Researcher: The target is a hydrogenase expression/formation C-terminal domain-containing protein from Gammaproteobacteria: SLGDSSAHSINLTQLPLSEADRLFLARLCGHGNIQIRISGYGESQINATALRHLWHVRCLDALKGPLLDSYEICPLPELVLAAPEDLADSRQRLDEVCRWLETR

The starting design is a 77-residue minibinder: PSRNERRIEIKFTQPLGEPPSEEIEPFAEFLTQIFEHYASLGFDVTVDVRYRRDDERGRTEITLTLTIRPRRRRRRR

Computed backbone of the complex, before any changes:
Amino acid sequence: SLGDSSAHSINLTQLPLSEADRLFLARLCGHGNIQIRISGYGESQINATALRHLWHVRCLDALKGPLLDSYEICPLPELVLAAPEDLADSRQRLDEVCRWLETR
Amino acid sequence: PSRNERRIEIKFTQPLGEPPSEEIEPFAEFLTQIFEHYASLGFDVTVDVRYRRDDERGRTEITLTLTIRPRRRRRRR
Repeated sequence: SLGDSSAHSINLTQLPLSEADRLFLARLCGHGNIQIRISGYGESQINATALRHLWHVRCLDALKGPLLDSYEICPLPELVLAAPEDLADSRQRLDEVCRWLETR
Repeated sequence: PSRNERRIEIKFTQPLGEPPSEEIEPFAEFLTQIFEHYASLGFDVTVDVRYRRDDERGRTEITLTLTIRPRRRRRRR
């Protein structure tokens, strides 16, 4: 199901976890030195845990309802690198703009 | 606004009076990777850095705010 974990991800969104369960997981994973907040149309929070390469990721929709609650194992959270949906169009402009940005 | 503007706020916390730890290099590489990623996709990236000393908690807090906007071609009119 959609709640199943991949090799590098533990998705908690649809699991029937109590608040006590969530608090226990947070205590077990601890807190790291990096907190990331992505804002715009919706909100995402990515917090480093005390375990190397383990990140706690929460995404909320525009109405602030939970959309994703997950622990991710990666050196760099993919959500930080997610491009807007116009990647194909942006790719064509990228070649020109990158040259322009480098000369500034 | 006509373009999707994204804000990525990154807070890095370290103890007061401690020299930069071995974690500074991975953090700097992390920031560089983010910047290069969006720049390579043709976005305009602005970085604002705030430094804050929190004596009550014995910590120094560095906050970087990246504002990512699509580059517009309107050329001032």

How does it sit?

Modeller: Its first strand pairs with the target's backbone from Asn33 to Ser39. Its helix lays Phe27, Phe30 and Ile34 against a hydrophobic surface that includes target Ile34, Ile36, Trp55, Leu76 and Val80. All structures and binding effects here are computed estimates, untested by experiment.

Researcher: The first trial changes binder glutamate 5 to isoleucine and phenylalanine 43 to lysine. Both sit in loops, and only Glu5 grazes the target, at Ser39 and Gly40. Could this cost some grip?

Modeller: No, the predicted grip stays about as before. Ile5 makes the same glancing contact and Lys43 has no steady partner, though the pose shifts. The starting design remains the reference.

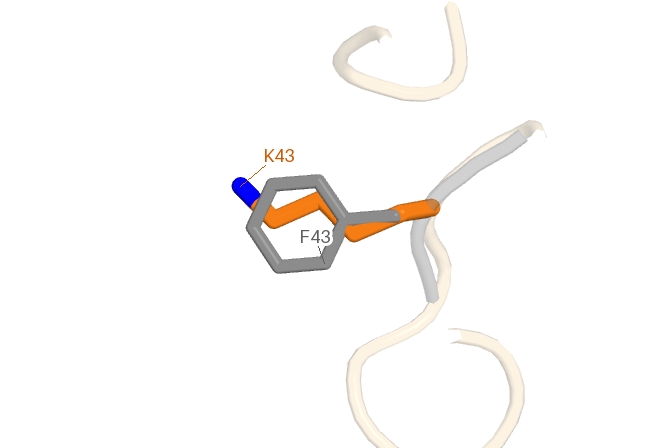
Phenylalanine 43 to lysine, with no target residue near enough to draw; close-ups show old side chains gray, new ones orange and target residues blue. In every panel, a dashed line is a polar contact in that particular model; some don't hold up in repeat predictions, and the text doesn't count them.

Researcher: Next come tyrosine 38 to leucine and arginine 71 to glutamate. The helical Tyr38 hydrogen-bonds to the backbone of target Val80 and Ala82, while Arg71 has no lasting contact. Is binding lower or higher?

Modeller: Lower, by prediction, and the binder has no reliable placement. Leucine lacks the hydroxyl for those bonds, a plausible cause, although the two substitutions cannot be separated.

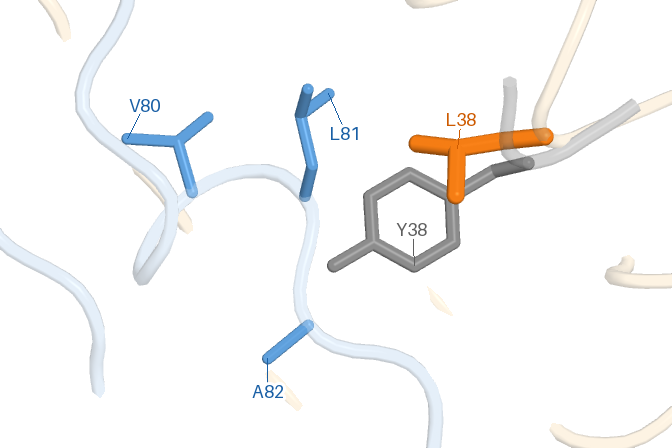
Tyrosine 38 to leucine, beside target Val80, Leu81 and Ala82.

Researcher: Glu9 pairs with target Arg37 through its backbone, and the binder's His37 packs against target Leu81 and bonds to its backbone. True or false: glutamate 9 to phenylalanine with histidine 37 to lysine would boost affinity.

Modeller: False; predicted affinity goes down, and the pose is uncertain. Losing a negative charge near Arg37 could matter, as could replacing the histidine ring with a flexible chain.

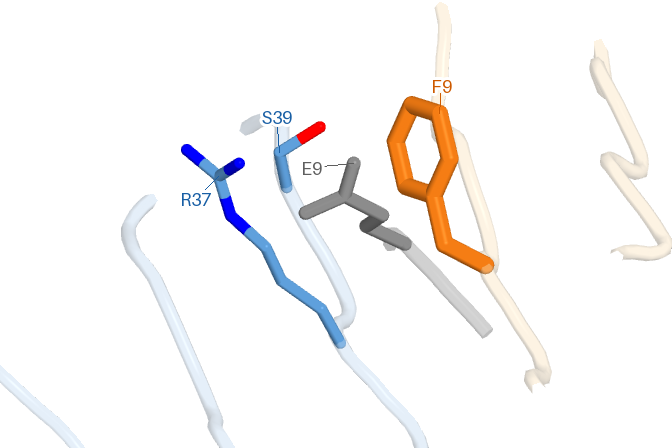
Glutamate 9 to phenylalanine, with target Arg37 and Ser39.

Researcher: Lys11 pairs with the backbone of target Gln35, and Phe27 rests on target Ile34. Are lysine 11 to histidine and phenylalanine 27 to leucine likely to make the binder stickier?

Modeller: No, it is predicted to be about unchanged, so the reference stands. His11 keeps the pairing, which needs no particular side chain. In a shifted pose, Leu27 only brushes target Leu101.

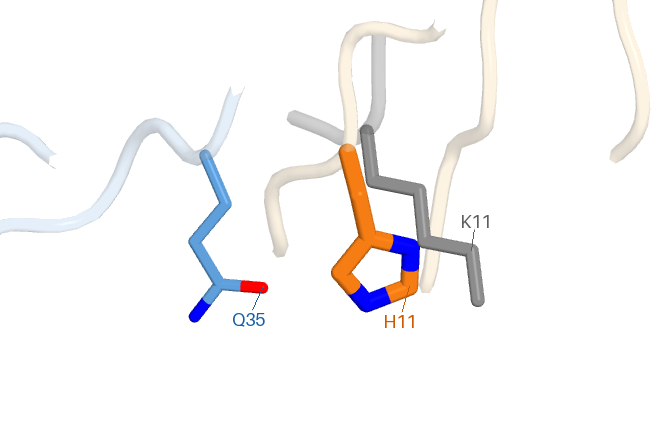
Lysine 11 to histidine, beside target Gln35.

Researcher: Could leucine 41 to tyrosine with phenylalanine 43 to tyrosine weaken the grip? The helical Leu41 touches target Leu87, and Phe43 has no steady partner.

Modeller: No, the modelled grip is much the same, and neither is kept. The pose moves, Tyr41 loses the contact and Tyr43 meets target Pro84, perhaps an even trade.

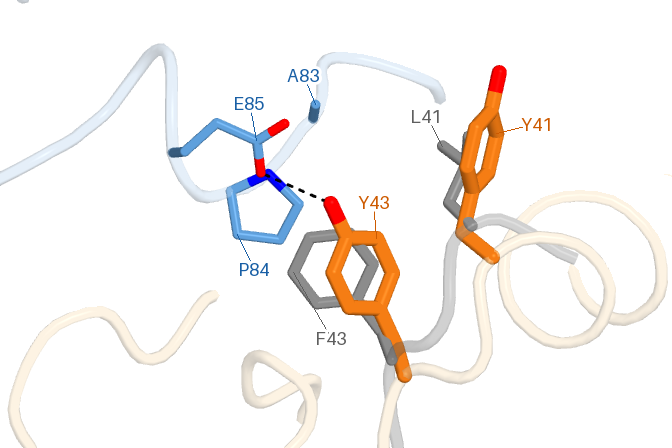
Leucine 41 and phenylalanine 43 to tyrosine, near target Ala83, Pro84 and Glu85.

Researcher: Now take glutamate 9 to threonine, phenylalanine 27 to alanine and phenylalanine 43 to tyrosine. Of these, Glu9 pairs with target Arg37 and Phe27 touches target Ile34. Lower or higher?

Modeller: Predicted binding is lower, with no trustworthy pose. Tyr43 was tolerated earlier, so suspicion falls on the lost ring at 27 or on Glu9, whose replacement again accompanies a decline.

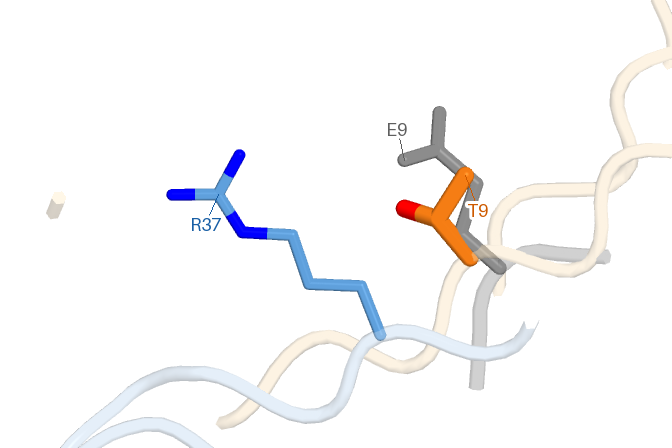
Glutamate 9 to threonine, beside target Arg37.

Researcher: Neither the binder's Ser21, in a loop, nor Tyr51, in the second strand, steadily touches the target. True or false: serine 21 to asparagine with tyrosine 51 to proline would raise affinity.

Modeller: True, predicted affinity goes up, and this becomes the reference. The pose shifts and Leu41 leaves target Leu87, but neither new residue makes a steady contact, so the contacts don't explain the gain.

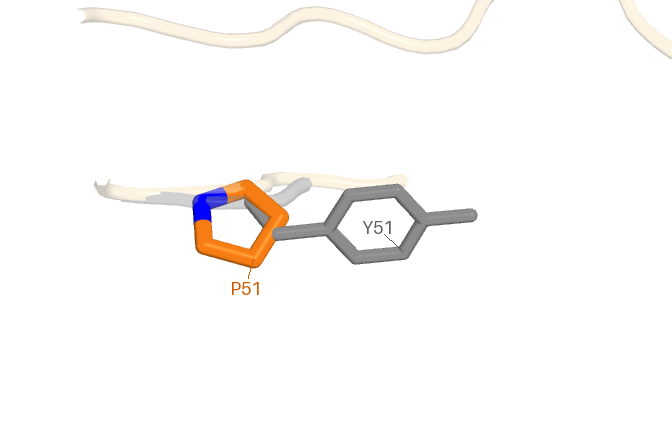
Tyrosine 51 to proline, with no target residue close enough to draw.

Researcher: Would arginine 3 to proline with isoleucine 34 to valine make it stickier? Arg3 lies in a loop without a partner, while the binder's Ile34 now packs against target Leu76 and Val80.

Modeller: No, it is expected to be less sticky. The pose shifts, Val34 keeps only Val80, and binder Phe30 loses target Trp55. Thinner packing may contribute, but so may the proline.

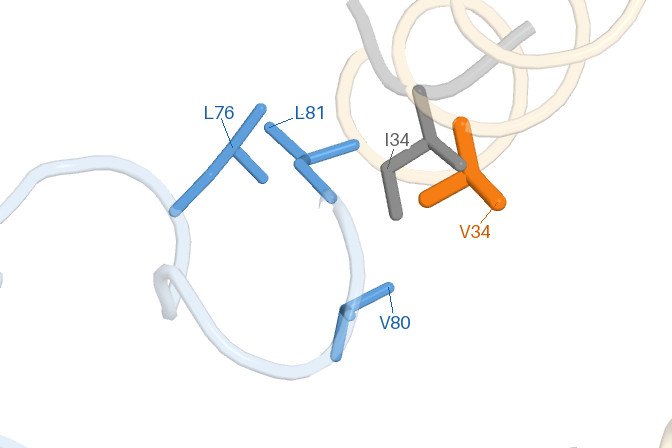
Isoleucine 34 to valine, among target Leu76, Val80 and Leu81.

Researcher: The helical Phe30 lies against target Ile36, Trp55, Leu76 and Pro77. Could phenylalanine 30 to isoleucine cost some grip?

Modeller: No, the predicted grip tightens, giving a new reference. Ile30 touches just Trp55 and Leu76 in an adjusted pose. The gain belongs to this substitution alone, possibly because a smaller hydrophobic side chain lets the helix settle better.

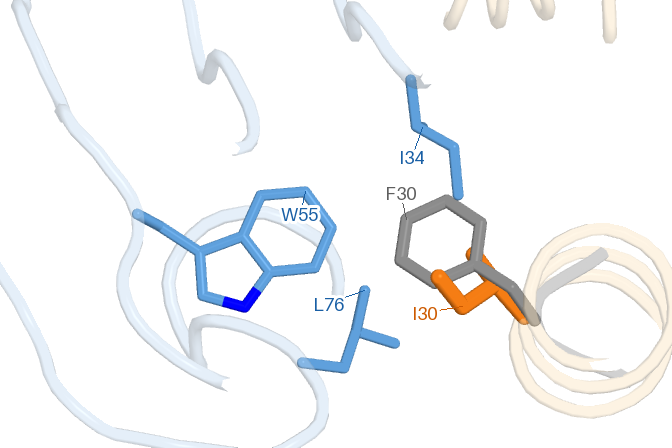
Phenylalanine 30 to isoleucine, with target Ile34, Trp55 and Leu76.

Researcher: The binder's Asn4 has no steady contact, and its Ile34 rests on target Val80. Is binding lower or higher after asparagine 4 to leucine and isoleucine 34 to methionine?

Modeller: Far lower in the prediction, with no dependable pose. A long, flexible methionine may fit poorly where a compact branched residue sat, though Leu4 could share the blame.

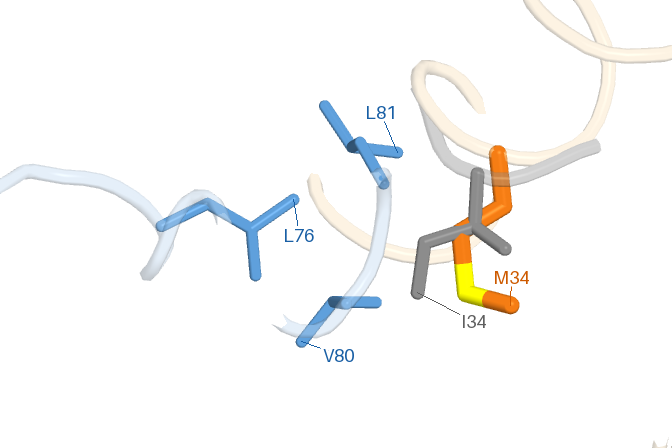
Isoleucine 34 to methionine, near target Leu76, Val80 and Leu81.

Researcher: True or false: lysine 11 to threonine, isoleucine 62 to threonine and leucine 64 to isoleucine would boost affinity. Lys11 pairs with target Gln35; the others, in the third strand, make no steady contact.

Modeller: True, computed affinity rises, and all three enter the reference. Contacts are unchanged. Threonine and isoleucine branch near the backbone and suit strands, so they may steady the binder's sheet.

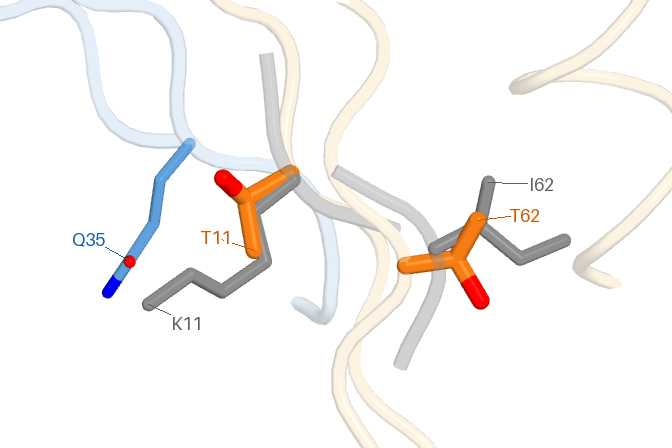
Lysine 11 and isoleucine 62 to threonine, with target Gln35.

Researcher: In the helix, Pro26 grazes target Ile34, and the binder's own Ile34 touches target Val80. Are proline 26 to glutamate and isoleucine 34 to valine likely to make it stickier?

Modeller: Yes, stickier by prediction, and both join the reference. Glu26 forms a salt bridge with target Arg52 and a hydrogen bond with His53, while Val34 packs against Val80 and Leu81. Valine featured in an earlier decline, so the new polar links are the likelier cause, though its surroundings have also changed.

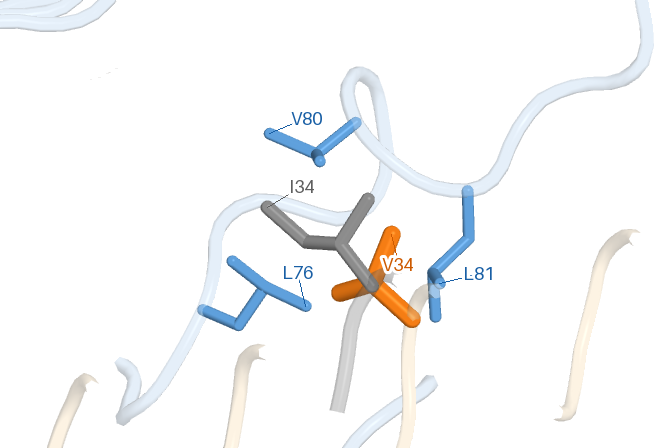
Isoleucine 34 to valine, beside target Leu76, Val80 and Leu81.

Researcher: Phe27 now spans target Ile34, Ile36, Trp55 and Leu76. Could phenylalanine 27 to alanine loosen the grip?

Modeller: Yes, the modelled grip loosens. Ala27 only skims target Ile34, and binder Phe12 and Glu23 lose their packing there. Leucine was tolerated in an earlier pose, but a methyl group seems too small to cover this patch.

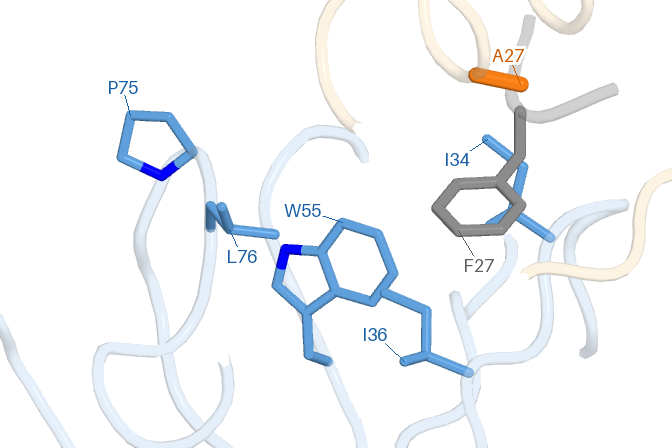
Phenylalanine 27 to alanine, with target Ile34, Ile36, Trp55, Pro75 and Leu76.

Researcher: The helical Glu23 hydrogen-bonds to target Asn33 and packs against it and Ile34; binder Glu56 and Leu66 lack steady contacts. Is binding lower or higher with glutamate 23 to glutamine, glutamate 56 to alanine and leucine 66 to histidine?

Modeller: Neither; the prediction is essentially the same, and the reference stays. The pose shifts, yet Gln23 still bonds to the backbone of Asn33, suggesting that the charge is not essential.

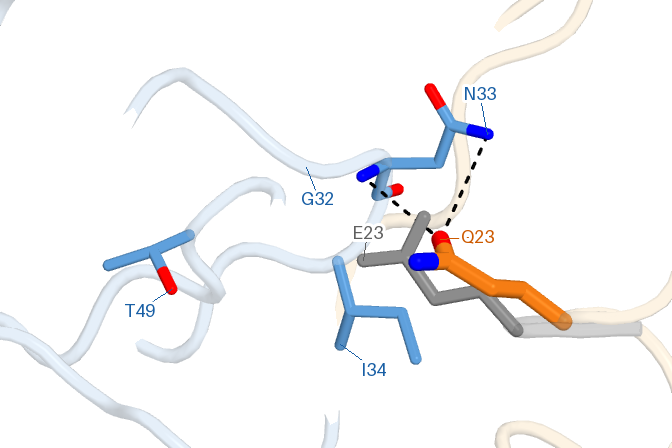
Glutamate 23 to glutamine, near target Gly32, Asn33, Ile34 and Thr49.

Researcher: Val34 packs against target Val80 and Leu81. True or false: valine 34 to alanine would boost affinity.

Modeller: False; expected affinity falls. Ala34 hardly reaches either residue, and binder Glu26 loses its salt bridge. Branched bulk here probably helps hold the whole helix in position.

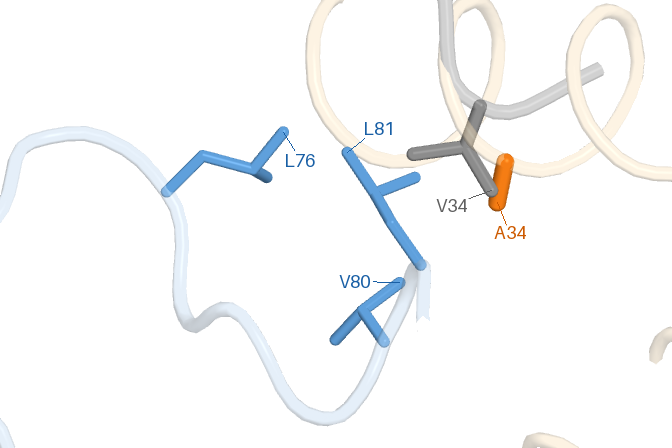
Valine 34 to alanine, with target Leu76, Val80 and Leu81.

Researcher: Thr11 pairs with target Gln35, and Glu23 engages target Asn33 and Ile34. Would threonine 11 to lysine with glutamate 23 to glutamine make the binder stickier?

Modeller: No, it is predicted to be less sticky. Lys11 keeps the pairing and Gln23 still contacts Asn33, but binder Phe27 loses target Ile36 and Trp55. Since glutamine was tolerated before, this points tentatively to the value of threonine at 11.

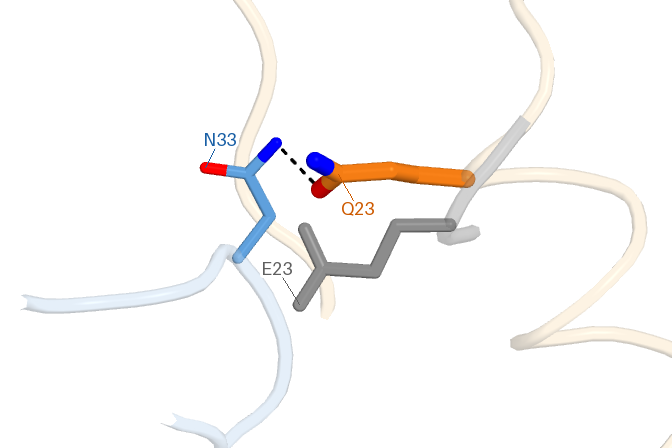
Glutamate 23 to glutamine, beside target Asn33.

Researcher: Which design is best overall?

Modeller: The one that gained Glu26 and Val34, also carrying Thr11, Asn21, Ile30, Pro51, Thr62 and Ile64. It has a confidently modelled interface and is predicted to bind far better than the start: PSRNERRIEITFTQPLGEPPNEEIEEFAEILTQVFEHYASLGFDVTVDVRPRRDDERGRTETTITLTIRPRRRRRRR

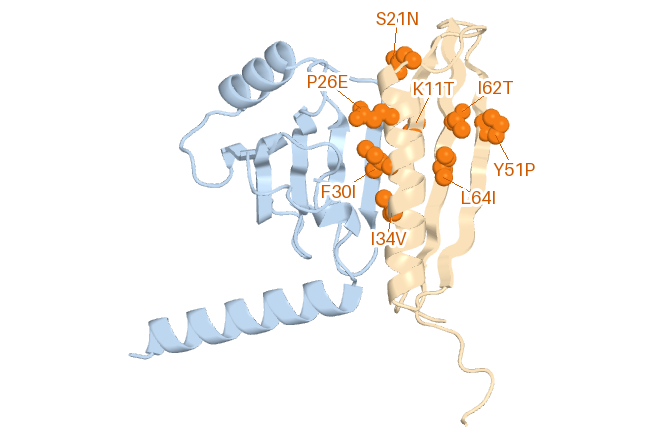
The final complex, with the target pale blue, the binder pale orange and side chains that differ from the start as orange spheres.

Researcher: What does this target want from a binder?

Modeller: The predictions favor a strand, binder residues 7 to 13, paired with target Asn33 to Ser39, with hydrophobic side chains at 8, 10 and 12 and probably threonine at 11. Along the helix they favor a large hydrophobic residue at 27, isoleucine over phenylalanine at 30, and a compact branched residue at 34 against target Val80 and Leu81. Polar links border that core: position 23 bonds to target Asn33, Glu26 meets Arg52 and His53, and His37 and Tyr38 reach the backbone of Leu81 and Val80.

The clearest thing to avoid is alanine at 27 or 34. Methionine at 34 and replacing Glu9, His37 or Tyr38 also look unfavorable, though each is seen only alongside other substitutions.